The starting design is a 63-residue helical minibinder that rests its third and fourth helices against the strands and neighbouring loops of a YwpF-like protein from Bacillaceae.

Starting binder: MSLEERAQEAFRRLREEGSGRLTDAAREAFREMMAAKDLPDRYRKARQFLILAFGVEEFLRLV

Target: MKTFKLISFQLVDKNDETIQIPFIDALIINKENEKNTWLIELFIERAYFSVFENYQPQDKFPVNVIITKAENDPATFLVNVINSKVIDEYVSILLEGTLSRSRGYAEQLLGLLLDKGLSGNELLLAFKEEIRTKKNKVGRPSKK

Predicted starting complex, target first:
Amino acid sequence: MKTFKLISFQLVDKNDETIQIPFIDALIINKENEKNTWLIELFIERAYFSVFENYQPQDKFPVNVIITKAENDPATFLVNVINSKVIDEYVSILLEGTLSRSRGYAEQLLGLLLDKGLSGNELLLAFKEEIRTKKNKVGRPSKK
Amino acid sequence: MSLEERAQEAFRRLREEGSGRLTDAAREAFREMMAAKDLPDRYRKARQFLILAFGVEEFLRLV
């Protein structure tokens, strides 16, 4: 198994909007098993736990993470909550899942633009513009 | 039992056993935990100590 430094964690909600979850500490681990399973453990302030409350153990949901260095492209994992523990004013949340997209953002974007029917110069211009402006938007979880 | 209390109990046990798990790095993380002035830093250092002493797999069972 290999452990990596988690730089950023975003939950993608049902409207495909991202919610940045700040964490006190975190672990991201490749189990290196036959199922290519990853574990993400977040240690967060209890106030942010409400973001996870509506997910049942069987619910898979996408998360975007940046691993190792802040300049790396985001990776998308499809995960479910397998455990949570309240520790004083904090919560340890254990997520399990798999890499949802093993291809870079550029390749995913190209596919999307092709699906919209763009080709030739239109495709190139749209692709360049989206690459220049690619940034995840940060949302705040509700208090609760 | 809080994570800090788990780290303190583990440190005492490993010290009594003369365990090689108490490397210089593990001892330093424990000292930093005890010296931490706010709770988030204390918990970060408690986690760091437990990972250094036991490894990530055992740490995940403890939390």

Every structure and outcome here is computed, so statements about binding describe a predicted interface and rest on no experiment.

On binder helix 3, Leu39 lies against target Tyr90, while Pro40 and Arg44 meet target Ile24, the arginine also hydrogen bonding to its backbone. Binder Tyr43 touches target Phe43 and Ile87 and hydrogen bonds to Asp88. Binder Arg47 forms salt bridges with target Asp25 and Glu41, and Ile51 covers target Leu27. On helix 4, Val56, Glu57, Phe59 and Leu60 contact target Ile29, Met1, Leu27 and Glu41, respectively. Each variant is made from the baseline, the best design so far, and compared with it.

## Variant 1

What does P40V, in helix 3, do to binding?

Prediction: The variant is far less likely to bind, by the model. Binder Pro40 sits against target Ile24, but with valine the binder has no reliable placement. Both residues are small and nonpolar, which suggests that proline's ring shape or its restraint on the backbone matters here.

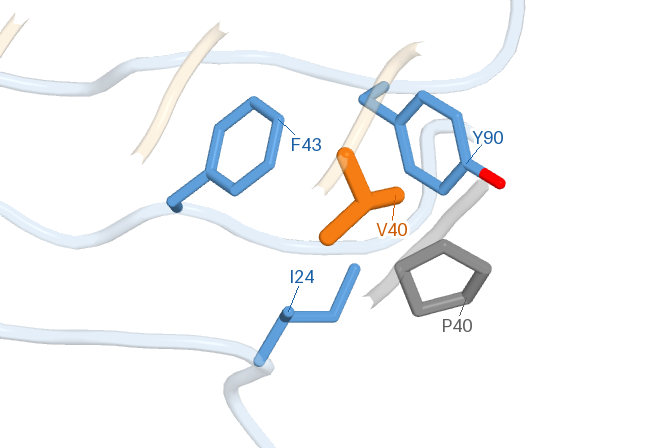
P40V near target Ile24, Phe43 and Tyr90, with the old side chain in gray, the new one in orange and target residues in blue. Each close-up shows one of several predicted models, with close polar atoms joined by dashes; the text follows the consensus of the predictions, so the two can differ.

## Variant 2

How does the binder fare with I51M in helix 3 plus V56L and R61E in helix 4?

Prediction: Predicted affinity is much lower. Binder Ile51 and Val56 cover target Leu27 and Ile29, and Arg61 only grazes target Lys85. The variant cannot be docked with confidence. Longer side chains may fit the nonpolar patch poorly, but their effect cannot be separated from the charge reversal.

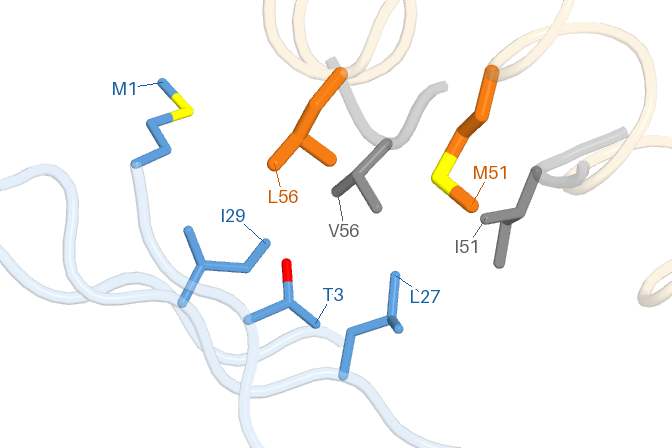
V56L and I51M with target Met1, Thr3, Leu27 and Ile29.

## Variant 3

What follows when E57M removes a charge from helix 4?

Prediction: The substitution is expected to hurt. Binder Met57 keeps the glutamate's contact with target Met1 and adds target Leu39, a reasonable partner for a nonpolar chain. However, binder Arg44 stops packing against target Ile24, and the backbone of Val63 loses its hydrogen bond to target Lys85. Those losses may outweigh the local gain.

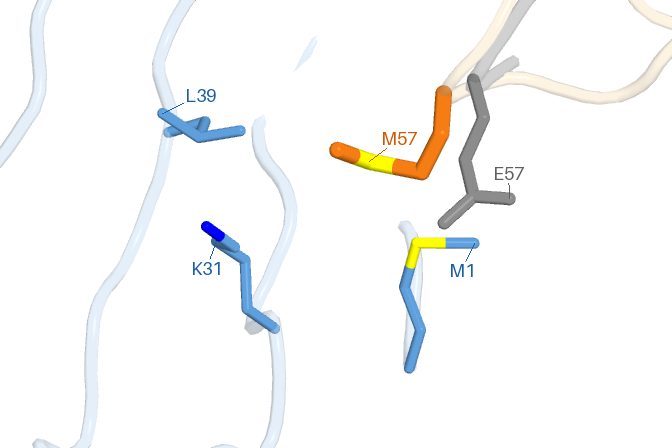
E57M beside target Met1, Lys31 and Leu39.

## Variant 4

Does reversing that charge with E57K help or hurt?

Prediction: Predicted affinity is lower. Binder Glu57 leans on target Met1 and has no salt bridge to lose. The lysine variant yields no dependable arrangement, so the contacts leave this result unexplained.

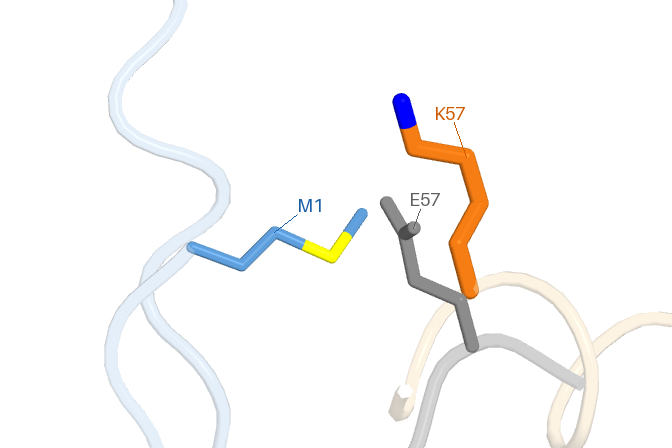
E57K next to target Met1.

## Variant 5

What is the effect of L39P in helix 3?

Prediction: By the model, this variant is more likely to bind. Binder Leu39 rests on target Tyr90, whereas proline only brushes it, so the local contact does not explain the gain. Proline restricts the backbone and may help set the shape of this part of the helix. L39P is carried into the baseline.

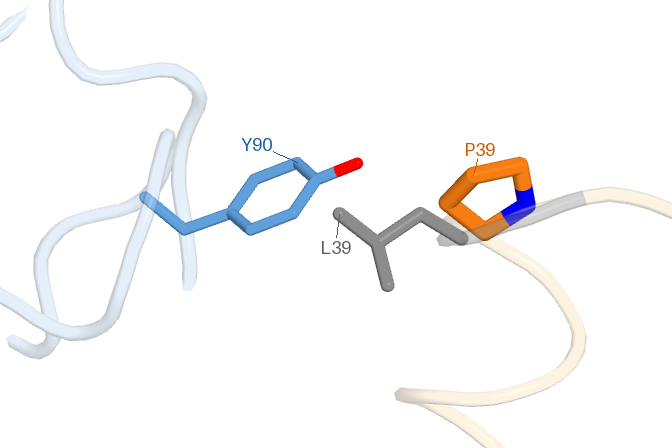
L39P beside target Tyr90.

## Variant 6

With Pro39 in place, how does P40V fare?

Prediction: It is expected to hurt badly. The baseline holds Pro40 against target Ile24, and the valine variant again lacks a credible binding position. A proline next door apparently cannot stand in for the one at position 40.

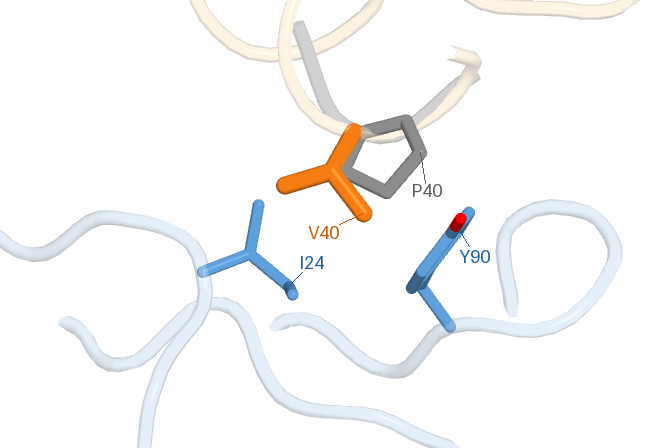
P40V with target Ile24 and Tyr90, the variant overlaid on the baseline's pose.

## Variant 7

What happens when Y43A puts alanine into helix 3?

Prediction: Predicted affinity falls sharply. In this baseline, binder Tyr43 lies against target Phe43 and Tyr90 and hydrogen bonds to Asp88. Alanine, with neither ring nor hydroxyl, touches only target Ile87. The binder shifts, and although Leu60 gains target Asn83, Pro40 leaves target Ile24, Arg44 loses its hydrogen bond there, and Val56 leaves target Ile29. The tyrosine seems to keep the wider interface aligned.

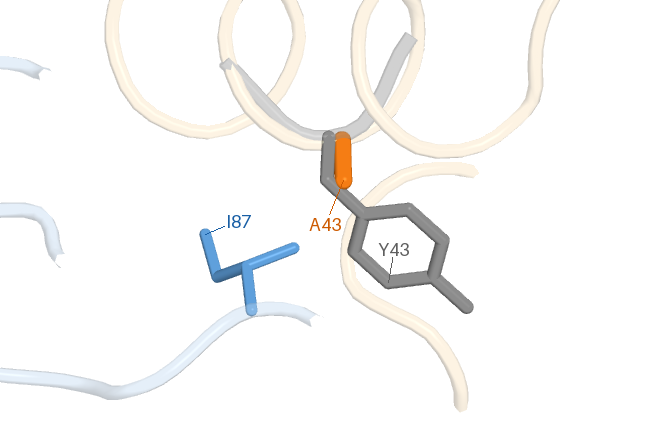
Y43A with target Ile87, the baseline binder overlaid on the new pose.

## Variant 8

What do P40I and R47M in helix 3 do alongside F59W in helix 4?

Prediction: The model makes binding much less likely. In the baseline, Pro40 meets target Ile24, Arg47 pairs with target Asp25 and Glu41, and Phe59 covers target Leu27. No trustworthy complex emerges for the variant. Methionine cannot form the salt bridges, but replacing Pro40 is already costly alone, so the blame cannot be assigned to one substitution.

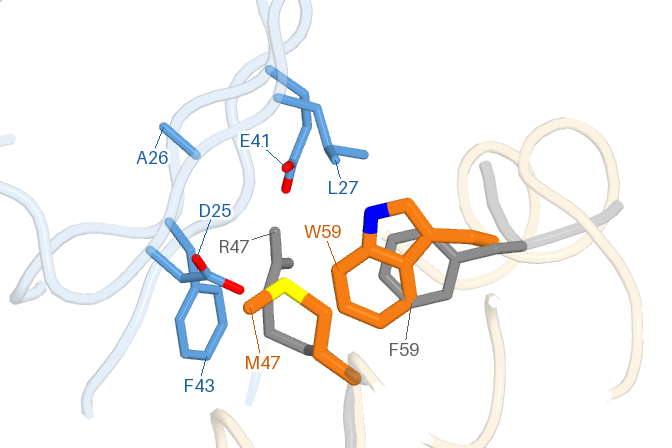
R47M and F59W overlaid on the baseline's pose, with target Asp25, Leu27, Glu41 and Phe43.

## Variant 9

How does R47S in helix 3 combine with E57I and R61M in helix 4?

Prediction: Together they are expected to hurt greatly. The baseline's Arg47 bridges two target acids, Glu57 touches target Met1, and the backbone of Arg61 hydrogen bonds to target Lys85. The variant's placement is uncertain. A short, neutral serine facing the acids is a plausible cause, though it is not tested alone.

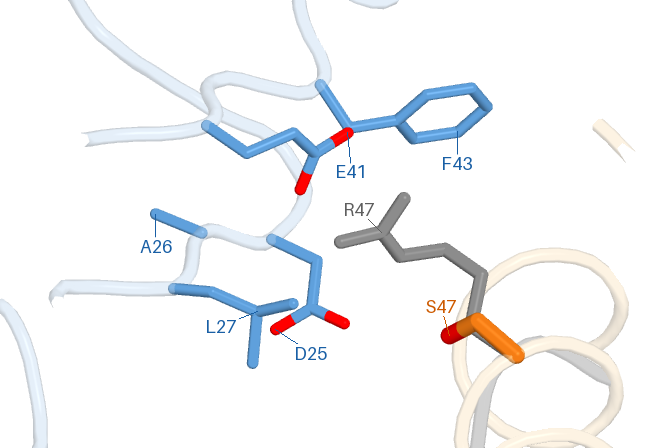
R47S overlaid on the baseline's pose, near target Asp25, Glu41 and Phe43.

## Variant 10

What results from L3E, Y43I and L60F, in helices 1, 3 and 4?

Prediction: Predicted affinity is far lower. The binder adopts a different orientation, in which Glu3 forms a salt bridge with target Lys85; Leu3 merely skims target Ile87 in the baseline. Binder Ile43 meets target Ile87 in place of the tyrosine's partners, and position 60 moves from target Glu41 to Asn83 and Leu94. These new contacts apparently do not make up for the arrangement they replace.

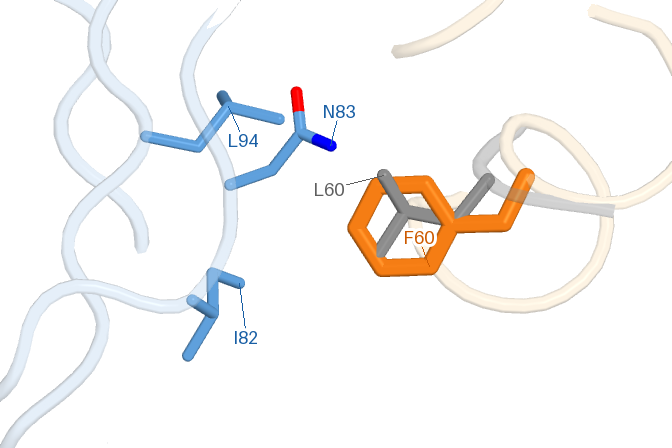
L60F with target Ile82, Asn83 and Leu94, the baseline binder overlaid on the new pose.

## Variant 11

How does helix 3 respond to the aromatic substitution R44F?

Prediction: The binder becomes much less likely to bind, by the model. Its Arg44 lies along target Ile24 and Asp25 and hydrogen bonds to the Ile24 backbone. With phenylalanine, no convincing fit is found. The ring cannot donate that bond or complement the nearby acid, which probably accounts for the loss.

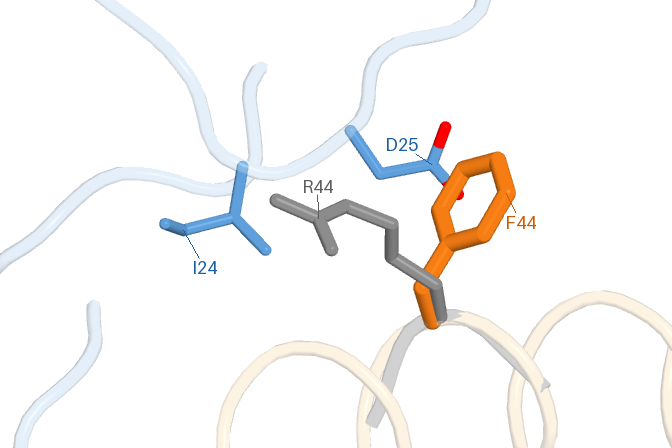
R44F overlaid on the baseline's pose, with target Ile24 and Asp25.

## Variant 12

What does E57D do, keeping the charge in helix 4 on a shorter chain?

Prediction: A large drop in predicted affinity follows. Binder Glu57 reaches target Met1, whereas Asp57 has no lasting partner. The binder shifts, losing the Pro40 contact and Arg44 hydrogen bond at target Ile24, along with the Val56 contact at target Ile29. Aspartate's shorter reach and weaker tendency to form helices may both contribute.

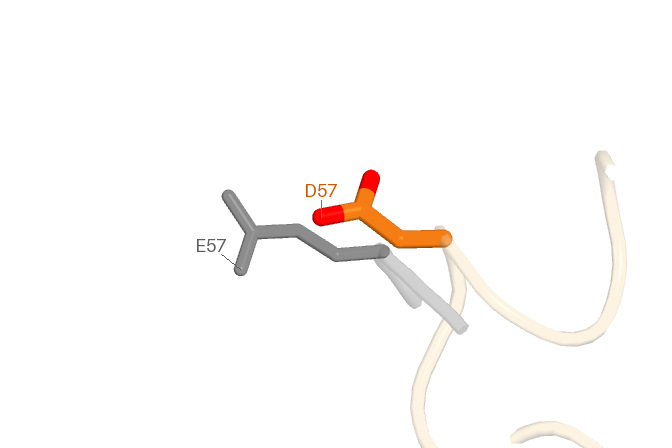
E57D with the baseline binder overlaid on the new pose and no target residue close enough to draw.

## Variant 13

What comes of E57W in helix 4 with S2R and V63F in the terminal loops?

Prediction: The combination is expected to help. Binder Ser2 hardly reaches target Asp88, but Arg2 lies against it and forms a salt bridge with target Glu89, suiting this acidic loop. Binder Trp57 keeps target Met1 and adds Leu39. Binder Phe63 gives up the backbone hydrogen bond to target Lys85 and only brushes that residue and Ile87. Elsewhere, the backbone of binder Leu3 gains a hydrogen bond to target Asp88, and Leu60 gains target Leu27.

No single substitution can take the credit, and since Met57 reaches the same two residues as Trp57 with lower predicted affinity, those contacts alone are not enough. All three substitutions join the baseline.

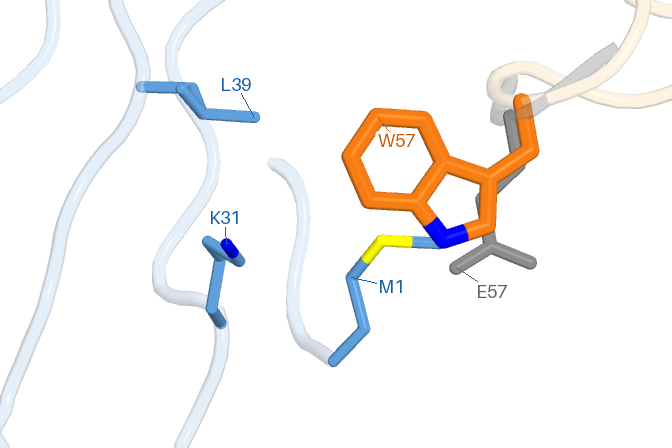
E57W beside target Met1, Lys31 and Leu39.

## Variant 14

How do P40W and R44I in helix 3 fare with L60Y in helix 4?

Prediction: Binding is far less likely, by the model. Binder Pro40 and Arg44 both hold target Ile24, while Leu60 touches target Leu27 and Glu41 and bonds through its backbone to Lys85. The variant cannot be placed reliably. Changing both partners of Ile24 is a likely cause, given the single substitutions at those positions, and the role of Tyr60 stays unknown.

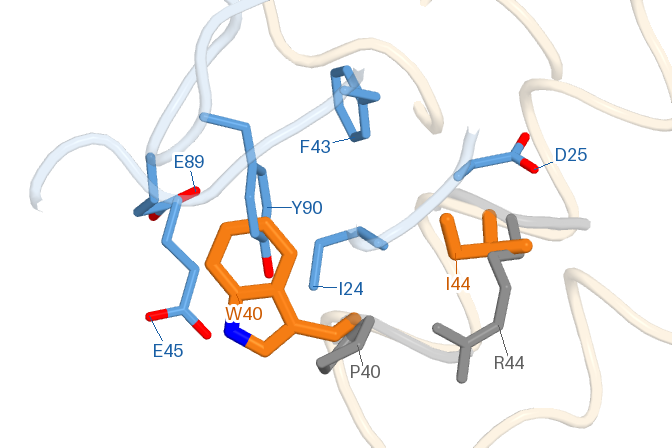
R44I and P40W overlaid on the baseline's pose, with target Ile24, Asp25, Phe43 and Tyr90.

## Variant 15

What is the effect of R2N in the opening loop with Y43L and R47W in helix 3?

Prediction: The variant has much lower predicted affinity. Binder Asn2 loses the salt bridge to target Glu89, and Leu43 keeps target Phe43 and Tyr90 but cannot hydrogen bond to Asp88. Binder Trp47 spreads over target Asp25, Ala26, Leu27, Glu41 and Phe43 and hydrogen bonds to Ser92, at the cost of arginine's salt bridges.

As the binder shifts, Leu3 trades its bond to target Asp88 for contact with Phe43 and Ile87, and Gln48 bonds to target Asp25. The Pro40 contact and Arg44 hydrogen bond at target Ile24 disappear. Broader packing seems a poor exchange for well-matched polar interactions.

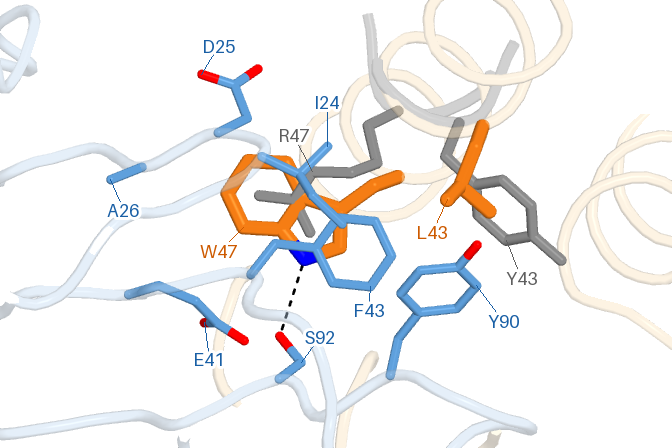
R47W and Y43L among target Asp25, Glu41, Phe43, Tyr90 and Ser92.

## Variant 16

What happens when R2S and W57E restore two starting residues and L60R adds a charge to helix 4?

Prediction: The set is expected to hurt severely. Binder Ser2 loses target Asp88 and Glu89, and Glu57 loses target Met1 and Leu39. The binder sits differently, with Arg60 hydrogen bonding to the backbone of target Ile24 instead of occupying leucine's place by Leu27 and Glu41. Earlier baselines accommodate Ser2 and Glu57, so suspicion falls on Arg60, although it is not isolated.

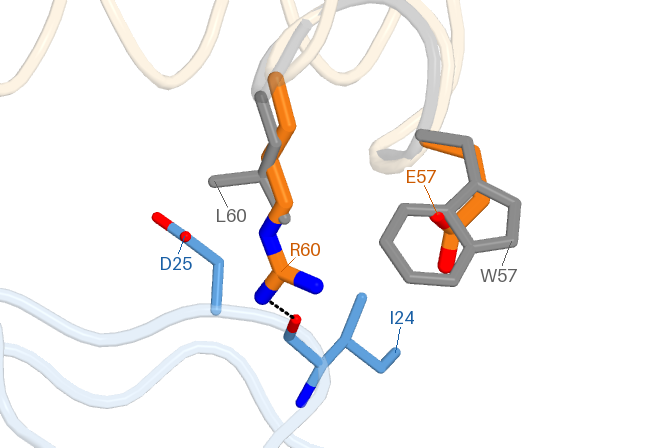
L60R and W57E with target Ile24 and Asp25, the baseline binder overlaid on the new pose.

## The resulting design

The best design is variant 13, which differs from the start by S2R, L39P, E57W and V63F. Its predicted affinity is far higher than the start's, and its interface is modelled with confidence.

Final binder: MRLEERAQEAFRRLREEGSGRLTDAAREAFREMMAAKDPPDRYRKARQFLILAFGVWEFLRLF

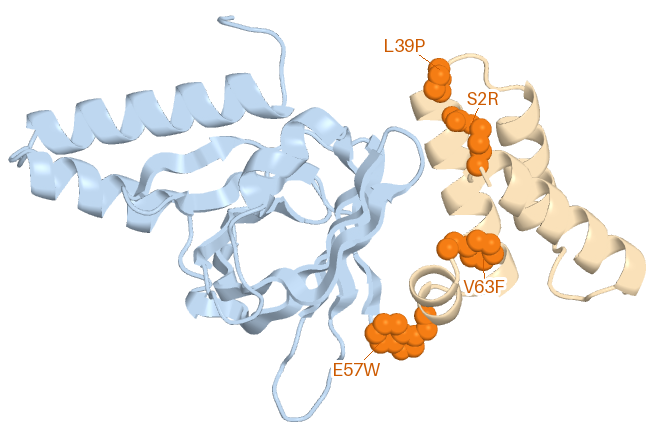
The whole final complex, with the target in pale blue, the binder in pale orange and side chains that differ from the start as orange spheres.

The predictions favor a binder anchored by helix 3. Position 40 wants proline against target Ile24, position 43 a tyrosine that both packs among the target's aromatic rings and bonds to Asp88, and position 44 an arginine that bonds to the Ile24 backbone. Single substitutions support each of these, as well as proline at 39. Arginine at 47, paired with target Asp25 and Glu41, is also favored, though only combined substitutions test it.

Around that core, and with less certain individual credit, the predictions favor nonpolar Ile51, Phe59 and Leu60 over target Leu27, Trp57 over target Met1 and Leu39, and a positive residue at position 2 beside the target's acidic loop. They argue against aspartate, lysine or methionine at 57, tentatively against a charge at 60, and against trading helix 3's hydrogen bonds and salt bridges for nonpolar bulk.